# Shaping a minibinder against a Brachybacterium MarR-type protein

A tryptophan, with its broad indole ring, is the landmark of this site on an HTH marR-type domain-containing protein from Brachybacterium. The surrounding surface is mostly helical and mixes hydrophobic side chains with charged ones. Every structure and binding outcome here is computed, and none is measured.

Target sequence: MSVPRNVSALIPVVAREHRSLAGELLQPLGLYPGQELALMLLAESSPRSLAELAEILHVTAPTMTVMIQRMEKKGLVTKERSTENRRQVEVRLTVEGERTHERVLGLWDTLDARTVSHLSPAEQVELQRLLRLTLDGVREAAEG

Starting binder: MKRRFSLAELAEAVERILEERGRRMTYVHAQLILYLYRYNVARRGEVTDEEFQRAVERAVRIVSR

Folding the sequences together gives this model.
């Protein structure tokens, strides 16, 4: 595979492939990317409105509706209209939803290990430093 | 006093607290911090130090579970 040699071009390629690996790890649990984040938010506080979830996760309301419907079919959440604001749909985490969230927490160690599998410990430290410098540069330009 | 806080400032504050607790920031922590930044910090524009600290505390609570 030919990858870009330019650092600026490499960043989106690495980010995309890394996200794809995260999705691959979630698939055996029946989860698509984004659903694990919704589980984390609901584990922190349940119930939450569907509108709040969409806003936090930066997706459209129709997109969040579909995501929640799929999660409800899997028994991970329930939804109901709010008695206080009938235009709002409240989403509640189930017991199975909480158990699934706990399983997901273990996958992130696996993702980390695979991400750095071709790097020595010294290379990992240096990459962290270089990525921080790169982020600082990008942040400075956006603020300037 | 109000000012604009950056995503990097939120991520750094959260990571420092996690490290103090012997925890490591993972992929999902970083992804959720990005979304929480937009919801609690970026949309408000300028915020006080107190408001920013509350966003840090909320993010730490969520990512520590």
């Amino acid at each position: 595979m030919s990858v870009p040699r330019n650092v600026s071009a490499l960043i989106p390629v690495v980010a995309r492939e890394h996200r794809s690996l995260a999705g691959e790890l979630l698939q055996p649990l029946g989860l698509y990317p984004g659903q694990e984040l919704a589980l984390m938010l609901l584990a922190e506080s349940s119930p939450r409105s569907l509108a709040e979830l969409a806003e936090i996760l930066h997706v459209t309301a129709p997109t969040m509706t579909v995501m929640i419907q799929r999660m409800e079919k899997k028994g991970l959440v329930t939804k109901e209209r709010s008695t206080e604001n009938r235009r709002q749909v409240e989403v509640r985490l189930t017991v199975e939803g909480e158990r699934t969230h706990e399983r997901v927490l273990g996958l992130w160690d696996t993702l980390d290990a695979r991400t750095v599998s071709h790097l020595s410990p010294a290379e990992q430290v240096e990459l962290q430093r270089l990525l921080r410098l790169t982020l600082d540069g990008v942040r400075e330009a956006a603020e300037g | 006093m109000k000012r604009r806080f950056s995503l990097a400032e939120l991520a750094e504050a959260v990571e420092r607290i996690l490290e103090e607790r012997g925890r490591r920031m993972t992929y999902v922590h970083a992804q959720l911090i990005l979304y929480l930044y937009r919801y609690n910090v970026a949309r408000r524009g300028e915020v006080t130090d107190e408001e920013f600290q509350r966003a840090v505390e909320r993010a730490v609570r969520i990512v520590s579970r």

The binder has 65 residues in three helices, with helix 2 making most of the contacts. Each round tests one binder mutation against the parent, meaning the best design so far.

## The C-terminus and helix 2

Round 1 is R65Y, and the predicted complex appears less stable than the parent. The binder's C-terminal Arg65 lies against the target's Ala43 and Glu44, hydrogen-bonds to the Ala43 backbone and forms a salt bridge with target Glu98. The tyrosine variant cannot be placed reliably, so its contacts are unknown. Losing a flexible cation beside two acids is a plausible cause, and Arg65 stays.

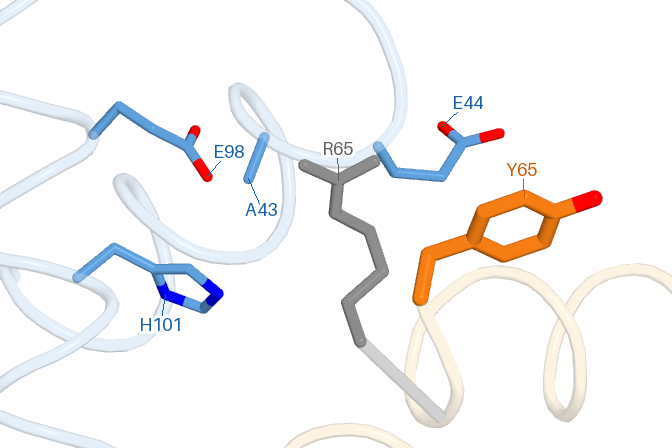
R65Y, laid onto the parent's pose, near target Ala43, Glu44, Glu98 and His101, with the old side chain gray, the new one orange and target residues blue. Only one of the repeated predictions is pictured each time, with dashes for its possible hydrogen bonds; the text goes by what most predictions agree on, which may be fewer bonds.

Round 2 is V28A, and the bottom line is improved predicted binding. Binder Val28, early in helix 2, touches the target's Met40 and Trp108, while alanine in this model touches only Trp108. Repulsion between binder Glu12 and target Asp136 also drops out. My reading is that space is tight here and a smaller residue lets the helix settle more comfortably. V28A is carried forward.

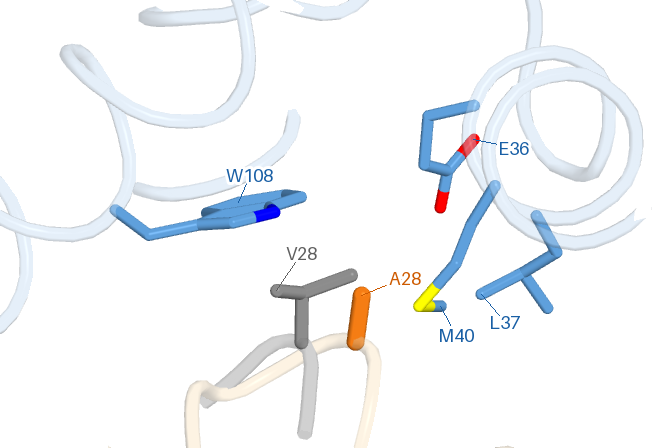
V28A beside target Glu36, Leu37, Met40 and Trp108.

In round 3, the modeled complex suggests that Y35A does not change binding. Binder Tyr35, midway along helix 2, rests on target Leu37, whereas alanine only grazes the target's Ile56, Leu57 and His58. The salt bridge from binder Glu15 to target Arg132 also goes. The ring apparently contributes less than its size suggests, but with nothing gained, the parent is unchanged.

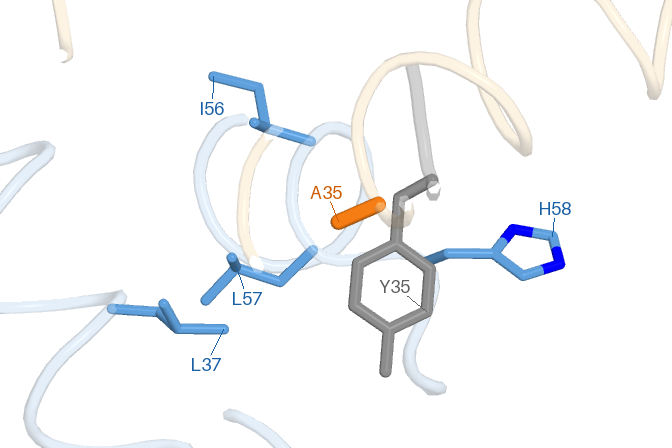
Y35A with target Leu37, Ile56, Leu57 and His58.

With N40Y in round 4, the modeled complex seems more tightly bound. Neither asparagine nor tyrosine at this helix 2 position keeps a steady contact with the target. Elsewhere, binder Tyr35 picks up target His58, and binder Arg65 gains a backbone hydrogen bond to target His101. The benefit is probably indirect, perhaps because tyrosine suits a helix better than asparagine does. N40Y joins V28A in the parent.

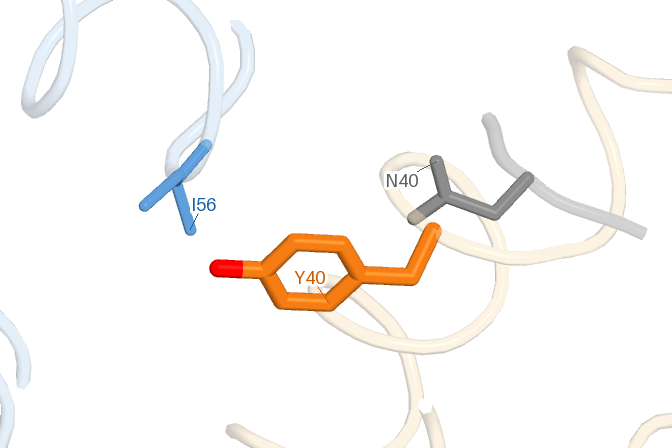
N40Y, shown with target Ile56.

## The loops and their neighbors

Carrying R24K in round 5, the predicted complex appears as stable as the parent. Binder Arg24, in the loop before helix 2, forms salt bridges with the target's Asp109 and Asp112, and lysine keeps both. This acidic pair seems content with either long cation. The parent retains arginine.

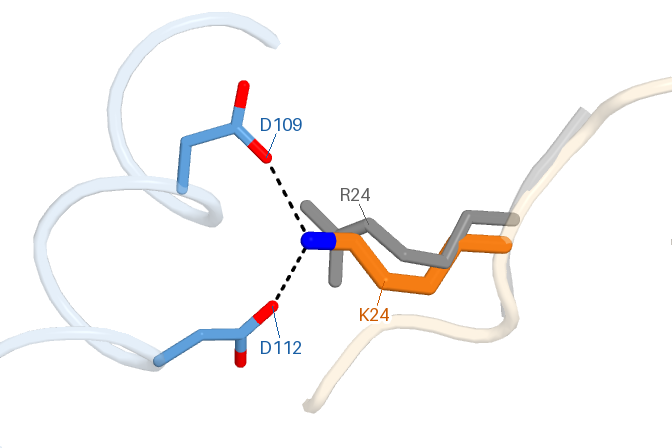
R24K facing target Asp109 and Asp112.

Round 6 is R38D, and the prediction is much poorer binding. From helix 2, binder Arg38 lies along His58, in a target loop, and hydrogen-bonds to it. Aspartate hardly reaches that histidine. It also brings a negative charge into the neighborhood of target Glu55, which may add to the cost. The mutation is dropped.

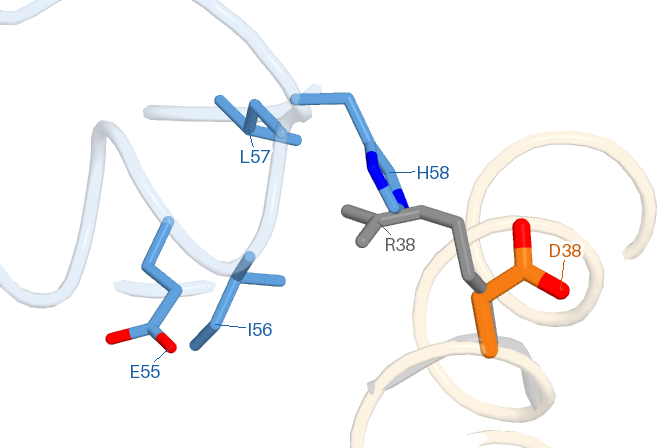
R38D near target Glu55, Ile56, Leu57 and His58.

In round 7, the model suggests that S6N greatly loosens binding. Binder Ser6, just before helix 1, only brushes target Arg139, and asparagine makes fuller contact with it. Farther away, binder Arg23 and Arg58 gain salt bridges to target Glu44 and Glu55, and binder Gln31 meets target Leu37. However, binder Tyr35, Tyr39 and Arg61 lose their packing against target His58, Ile56 and Glu44, respectively.

Such scattered changes suggest a shifted pose, which the local contact does not explain. Serine may be capping helix 1 in a geometry that asparagine does not reproduce. Ser6 stays.

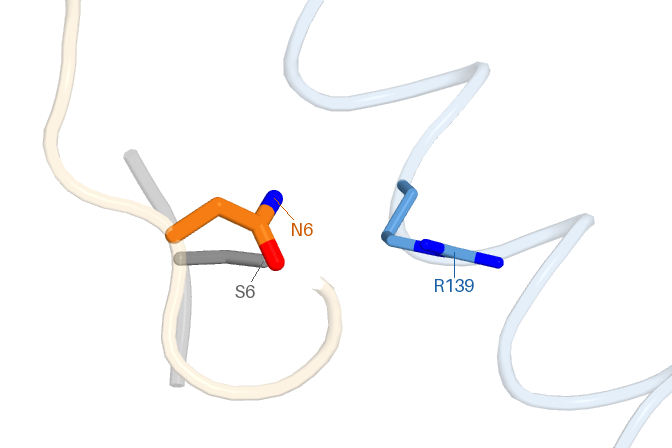
S6N beside target Arg139, with the parent laid onto the new pose.

## The Trp108 patch and the flanks of the interface

With Y27V in round 8, the predicted complex seems more loosely bound. Binder Tyr27, at the start of helix 2, spans the target's His18, Ala22, Trp108 and Leu111. Valine keeps His18 and Leu111 but loses the other two. The patch appears to need the reach and flat face of a ring, so tyrosine remains.

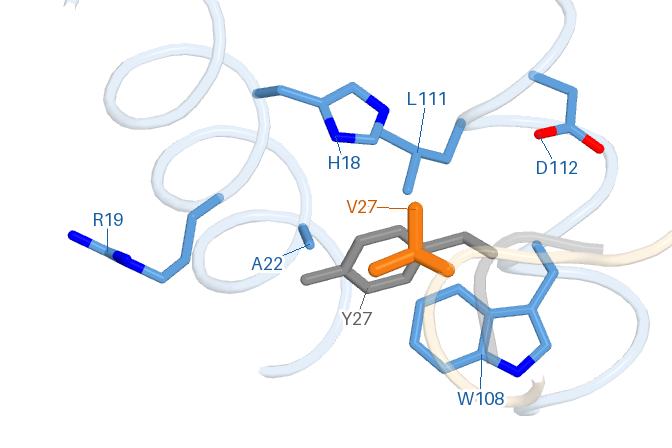
Y27V among target His18, Arg19, Ala22, Trp108, Leu111 and Asp112.

Carrying L36F in round 9, the modeled complex appears less stable than the parent. Binder Leu36, on helix 2, just skims target Ile56, and phenylalanine finds no lasting partner. Binder His29 gains target Met40, but binder Arg38, Tyr39 and Arg61 stop packing against target His58, Ile56 and Glu44. The larger ring may disturb how the helices sit, and it is not kept.

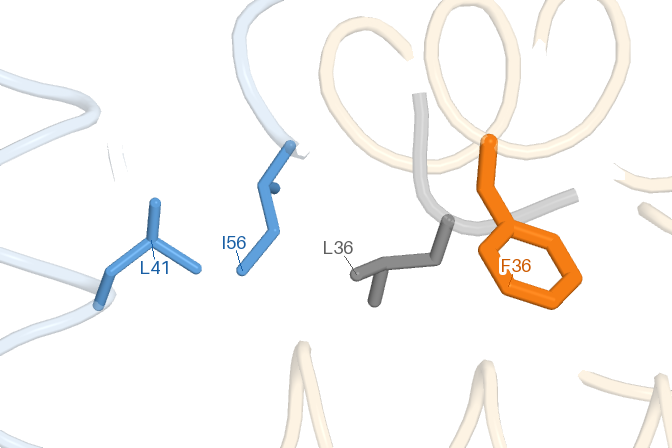
L36F with target Leu41 and Ile56.

Round 10 is L7I, and the bottom line is that predicted binding is unaffected. Binder Leu7, on helix 1, has only a glancing contact with target Arg139, which isoleucine gives up. A salt bridge between binder Glu12 and target Arg132 disappears too. Neither contact seems to bear much load, and the parent stands.

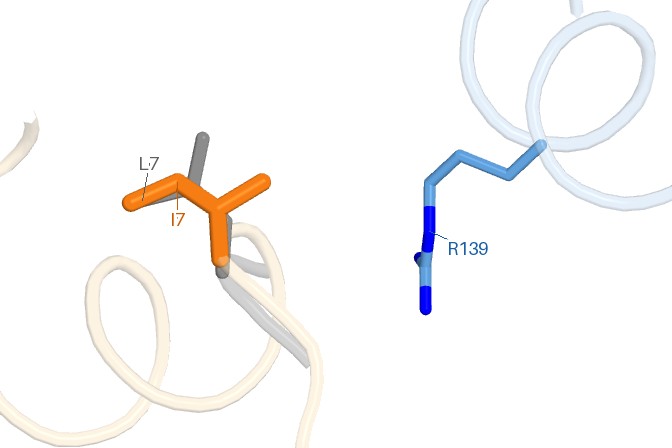
L7I near target Arg139.

## Along the face of helix 2

In round 11, the modeled complex suggests that Y35G leaves binding unchanged. In this parent, binder Tyr35 covers the target's Leu37, Ile56, Leu57 and His58, while glycine is left with a faint touch on Ile56. Binder His29, Gln31 and Tyr39 gain contacts with target Met40, Leu37 and Glu52, and binder Arg24 loses its bridge to target Asp109.

Neighbors may be compensating. Together with the alanine result, this shows that a residue can touch plenty of target and still be dispensable. Tyr35 stays, since removing it brings no gain.

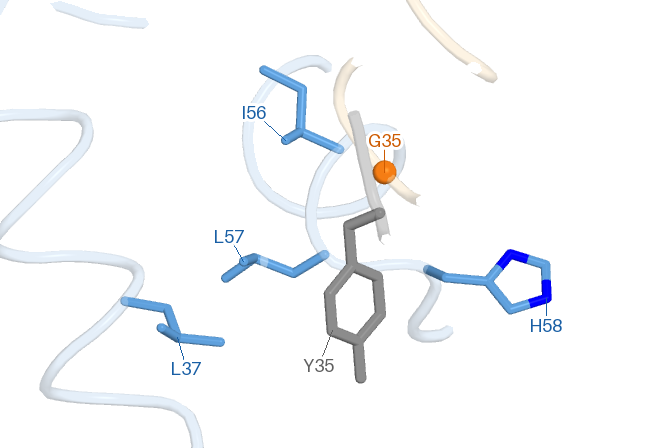
Y35G opposite target Leu37, Ile56, Leu57 and His58.

With T26I in round 12, the predicted complex seems more loosely bound. Both threonine and isoleucine at this binder loop position rest on target Trp108, so the contacts do not explain the difference. Thr26 directly precedes helix 2, where its hydroxyl could cap the helix as isoleucine cannot. Threonine is retained.

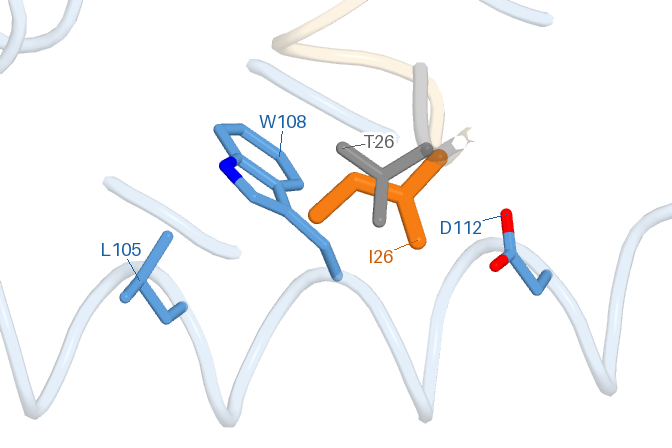
T26I beside target Leu105, Trp108 and Asp112.

Carrying A28K in round 13, the predicted complex appears less stable than the parent. Binder Ala28 now touches both Met40 and Trp108 of the target. Lysine keeps Trp108, loses Met40 and reaches target Glu36 for a salt bridge. Binder Tyr27 gains a backbone hydrogen bond to target Asp112, while binder Arg24 lets go of target Asp109. The new polar contacts probably cannot pay for a long, charged side chain in a cramped hydrophobic spot. The mutation is discarded.

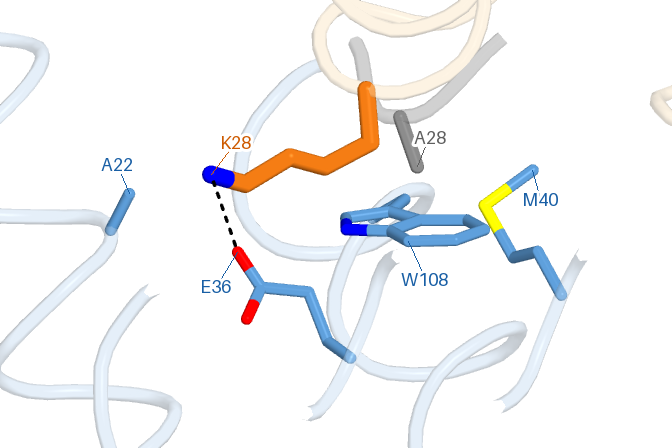
A28K among target Ala22, Glu36, Met40 and Trp108.

Round 14 is Y39K, and the bottom line is poorer predicted binding. Binder Tyr39, farther along helix 2, lies across the target's Glu55 and Ile56. Lysine trades that packing for a salt bridge to Glu55. Binder Arg23, His29 and Gln31 gain contacts, while binder Tyr35, Arg38 and Arg61 lose packing on target Leu37, His58 and Glu44. An exposed ion pair seems a poor substitute for a ring covering isoleucine, so Tyr39 stays.

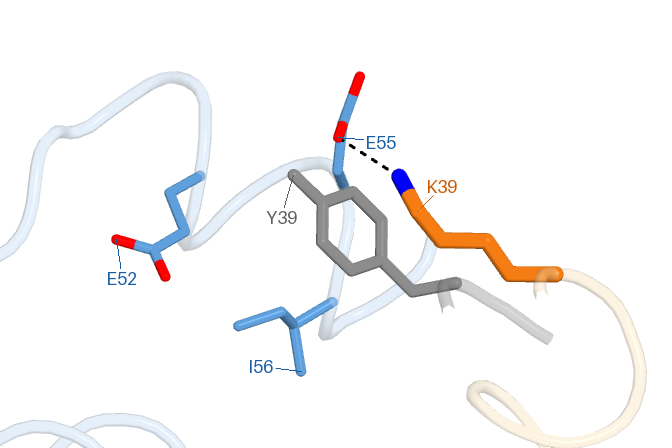
Y39K near target Glu52, Glu55 and Ile56.

In round 15, the model suggests that R38Q loosens binding. Glutamine keeps neither the hydrogen bond nor the packing that binder Arg38 has with target His58, and binder Arg61 stops packing against target Glu44. Since a neutral residue also falls short, the earlier aspartate result is unlikely to be repulsion alone. Arginine's reach and guanidinium group both seem useful, and it remains.

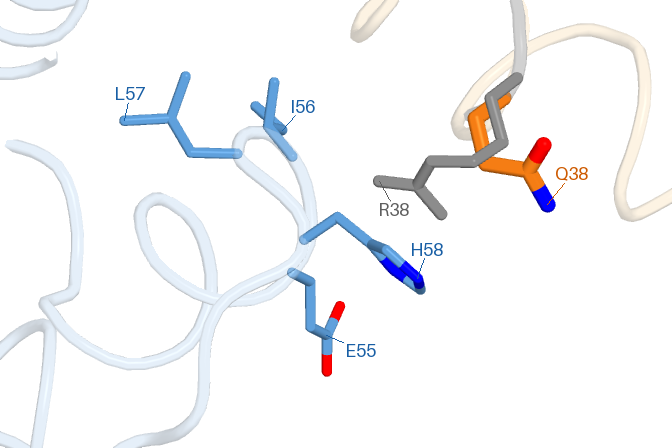
R38Q with target Glu55, Ile56, Leu57 and His58.

With L32N in round 16, the complex is predicted to be far more loosely bound. Binder Leu32 sits at the center of the helix 2 face, against the target's Leu37, Met40 and Leu41. The asparagine variant yields no trustworthy placement from which to read contacts. A polar amide would presumably shed water here without finding hydrogen-bond partners to compensate. Leucine is kept.

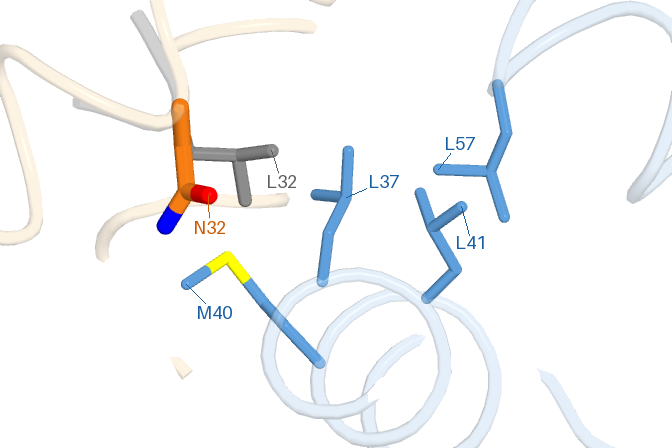
L32N by target Leu37, Met40, Leu41 and Leu57.

Carrying A28G in round 17, the predicted complex appears more stable than the parent. Where binder Ala28 presses on the target's Met40 and Trp108, glycine only lightly touches those two and Leu37. Glycine usually costs helix stability, though less so in the first turn. With alanine favored over both valine and lysine, and glycine over alanine, I infer that this spot rewards clearance. A28G is carried forward.

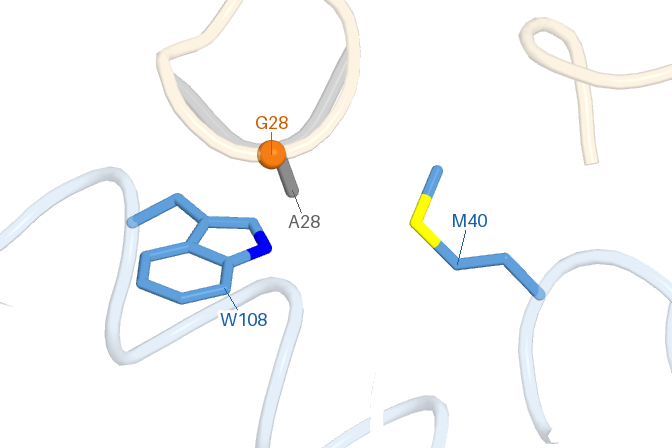
A28G beside target Met40 and Trp108.

Round 18 tests R38D on the Gly28 parent, and the bottom line is much poorer predicted binding. Binder Arg38 still packs against target His58 and hydrogen-bonds to it, whereas aspartate holds no steady contact. Binder Arg65 also loses its backbone hydrogen bond to target His101. The gain at position 28 apparently does not offset losing this arginine, so the mutation is dropped.

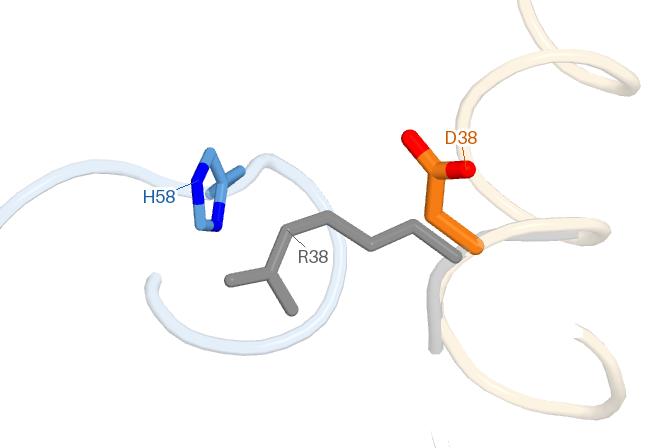
R38D in the Gly28 background, with target His58.

## The whole interface

The best design is the one from round 17, which differs from the start by V28G and N40Y. It is predicted to bind far better than the starting binder, and its interface is modeled with confidence.

Final binder: MKRRFSLAELAEAVERILEERGRRMTYGHAQLILYLYRYYVARRGEVTDEEFQRAVERAVRIVSR

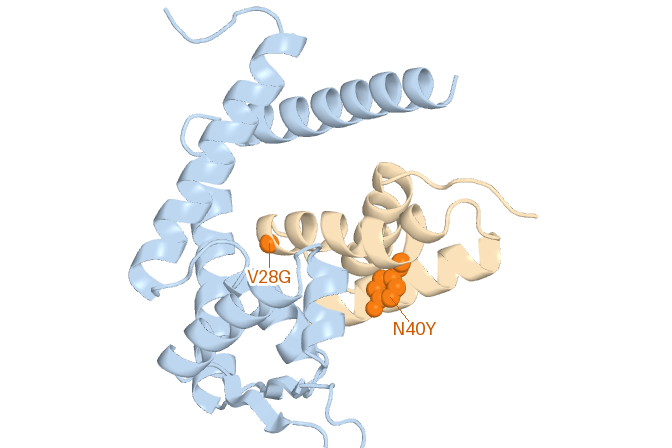
The final complex, with the target pale blue, the binder pale orange and the positions that differ from the start as orange spheres.

The predictions favor a binder whose helix 2 presents a hydrophobic Leu32 to target Leu37, Met40 and Leu41, with a ring on either side: Tyr27 for the target's Trp108 patch and Tyr39 over its Ile56. They favor arginine at binder position 38 for target His58, and at 65 for the region around target Ala43 and Glu44. Binder position 28 does best with glycine, while position 40 prefers tyrosine to asparagine despite having no steady target contact.

There is modeled latitude at binder position 35, which accepts alanine or glycine, and at 7, which accepts isoleucine. Either arginine or lysine at 24 suits the target's Asp109 and Asp112.

The predictions argue against bulk at binder positions 28 and 36, a polar amide at 32, and a shorter neutral or acidic residue at 38. They also favor leaving the binder's likely helix caps, Ser6 and Thr26, alone, and keeping the ring at 39 over trading it for a salt bridge.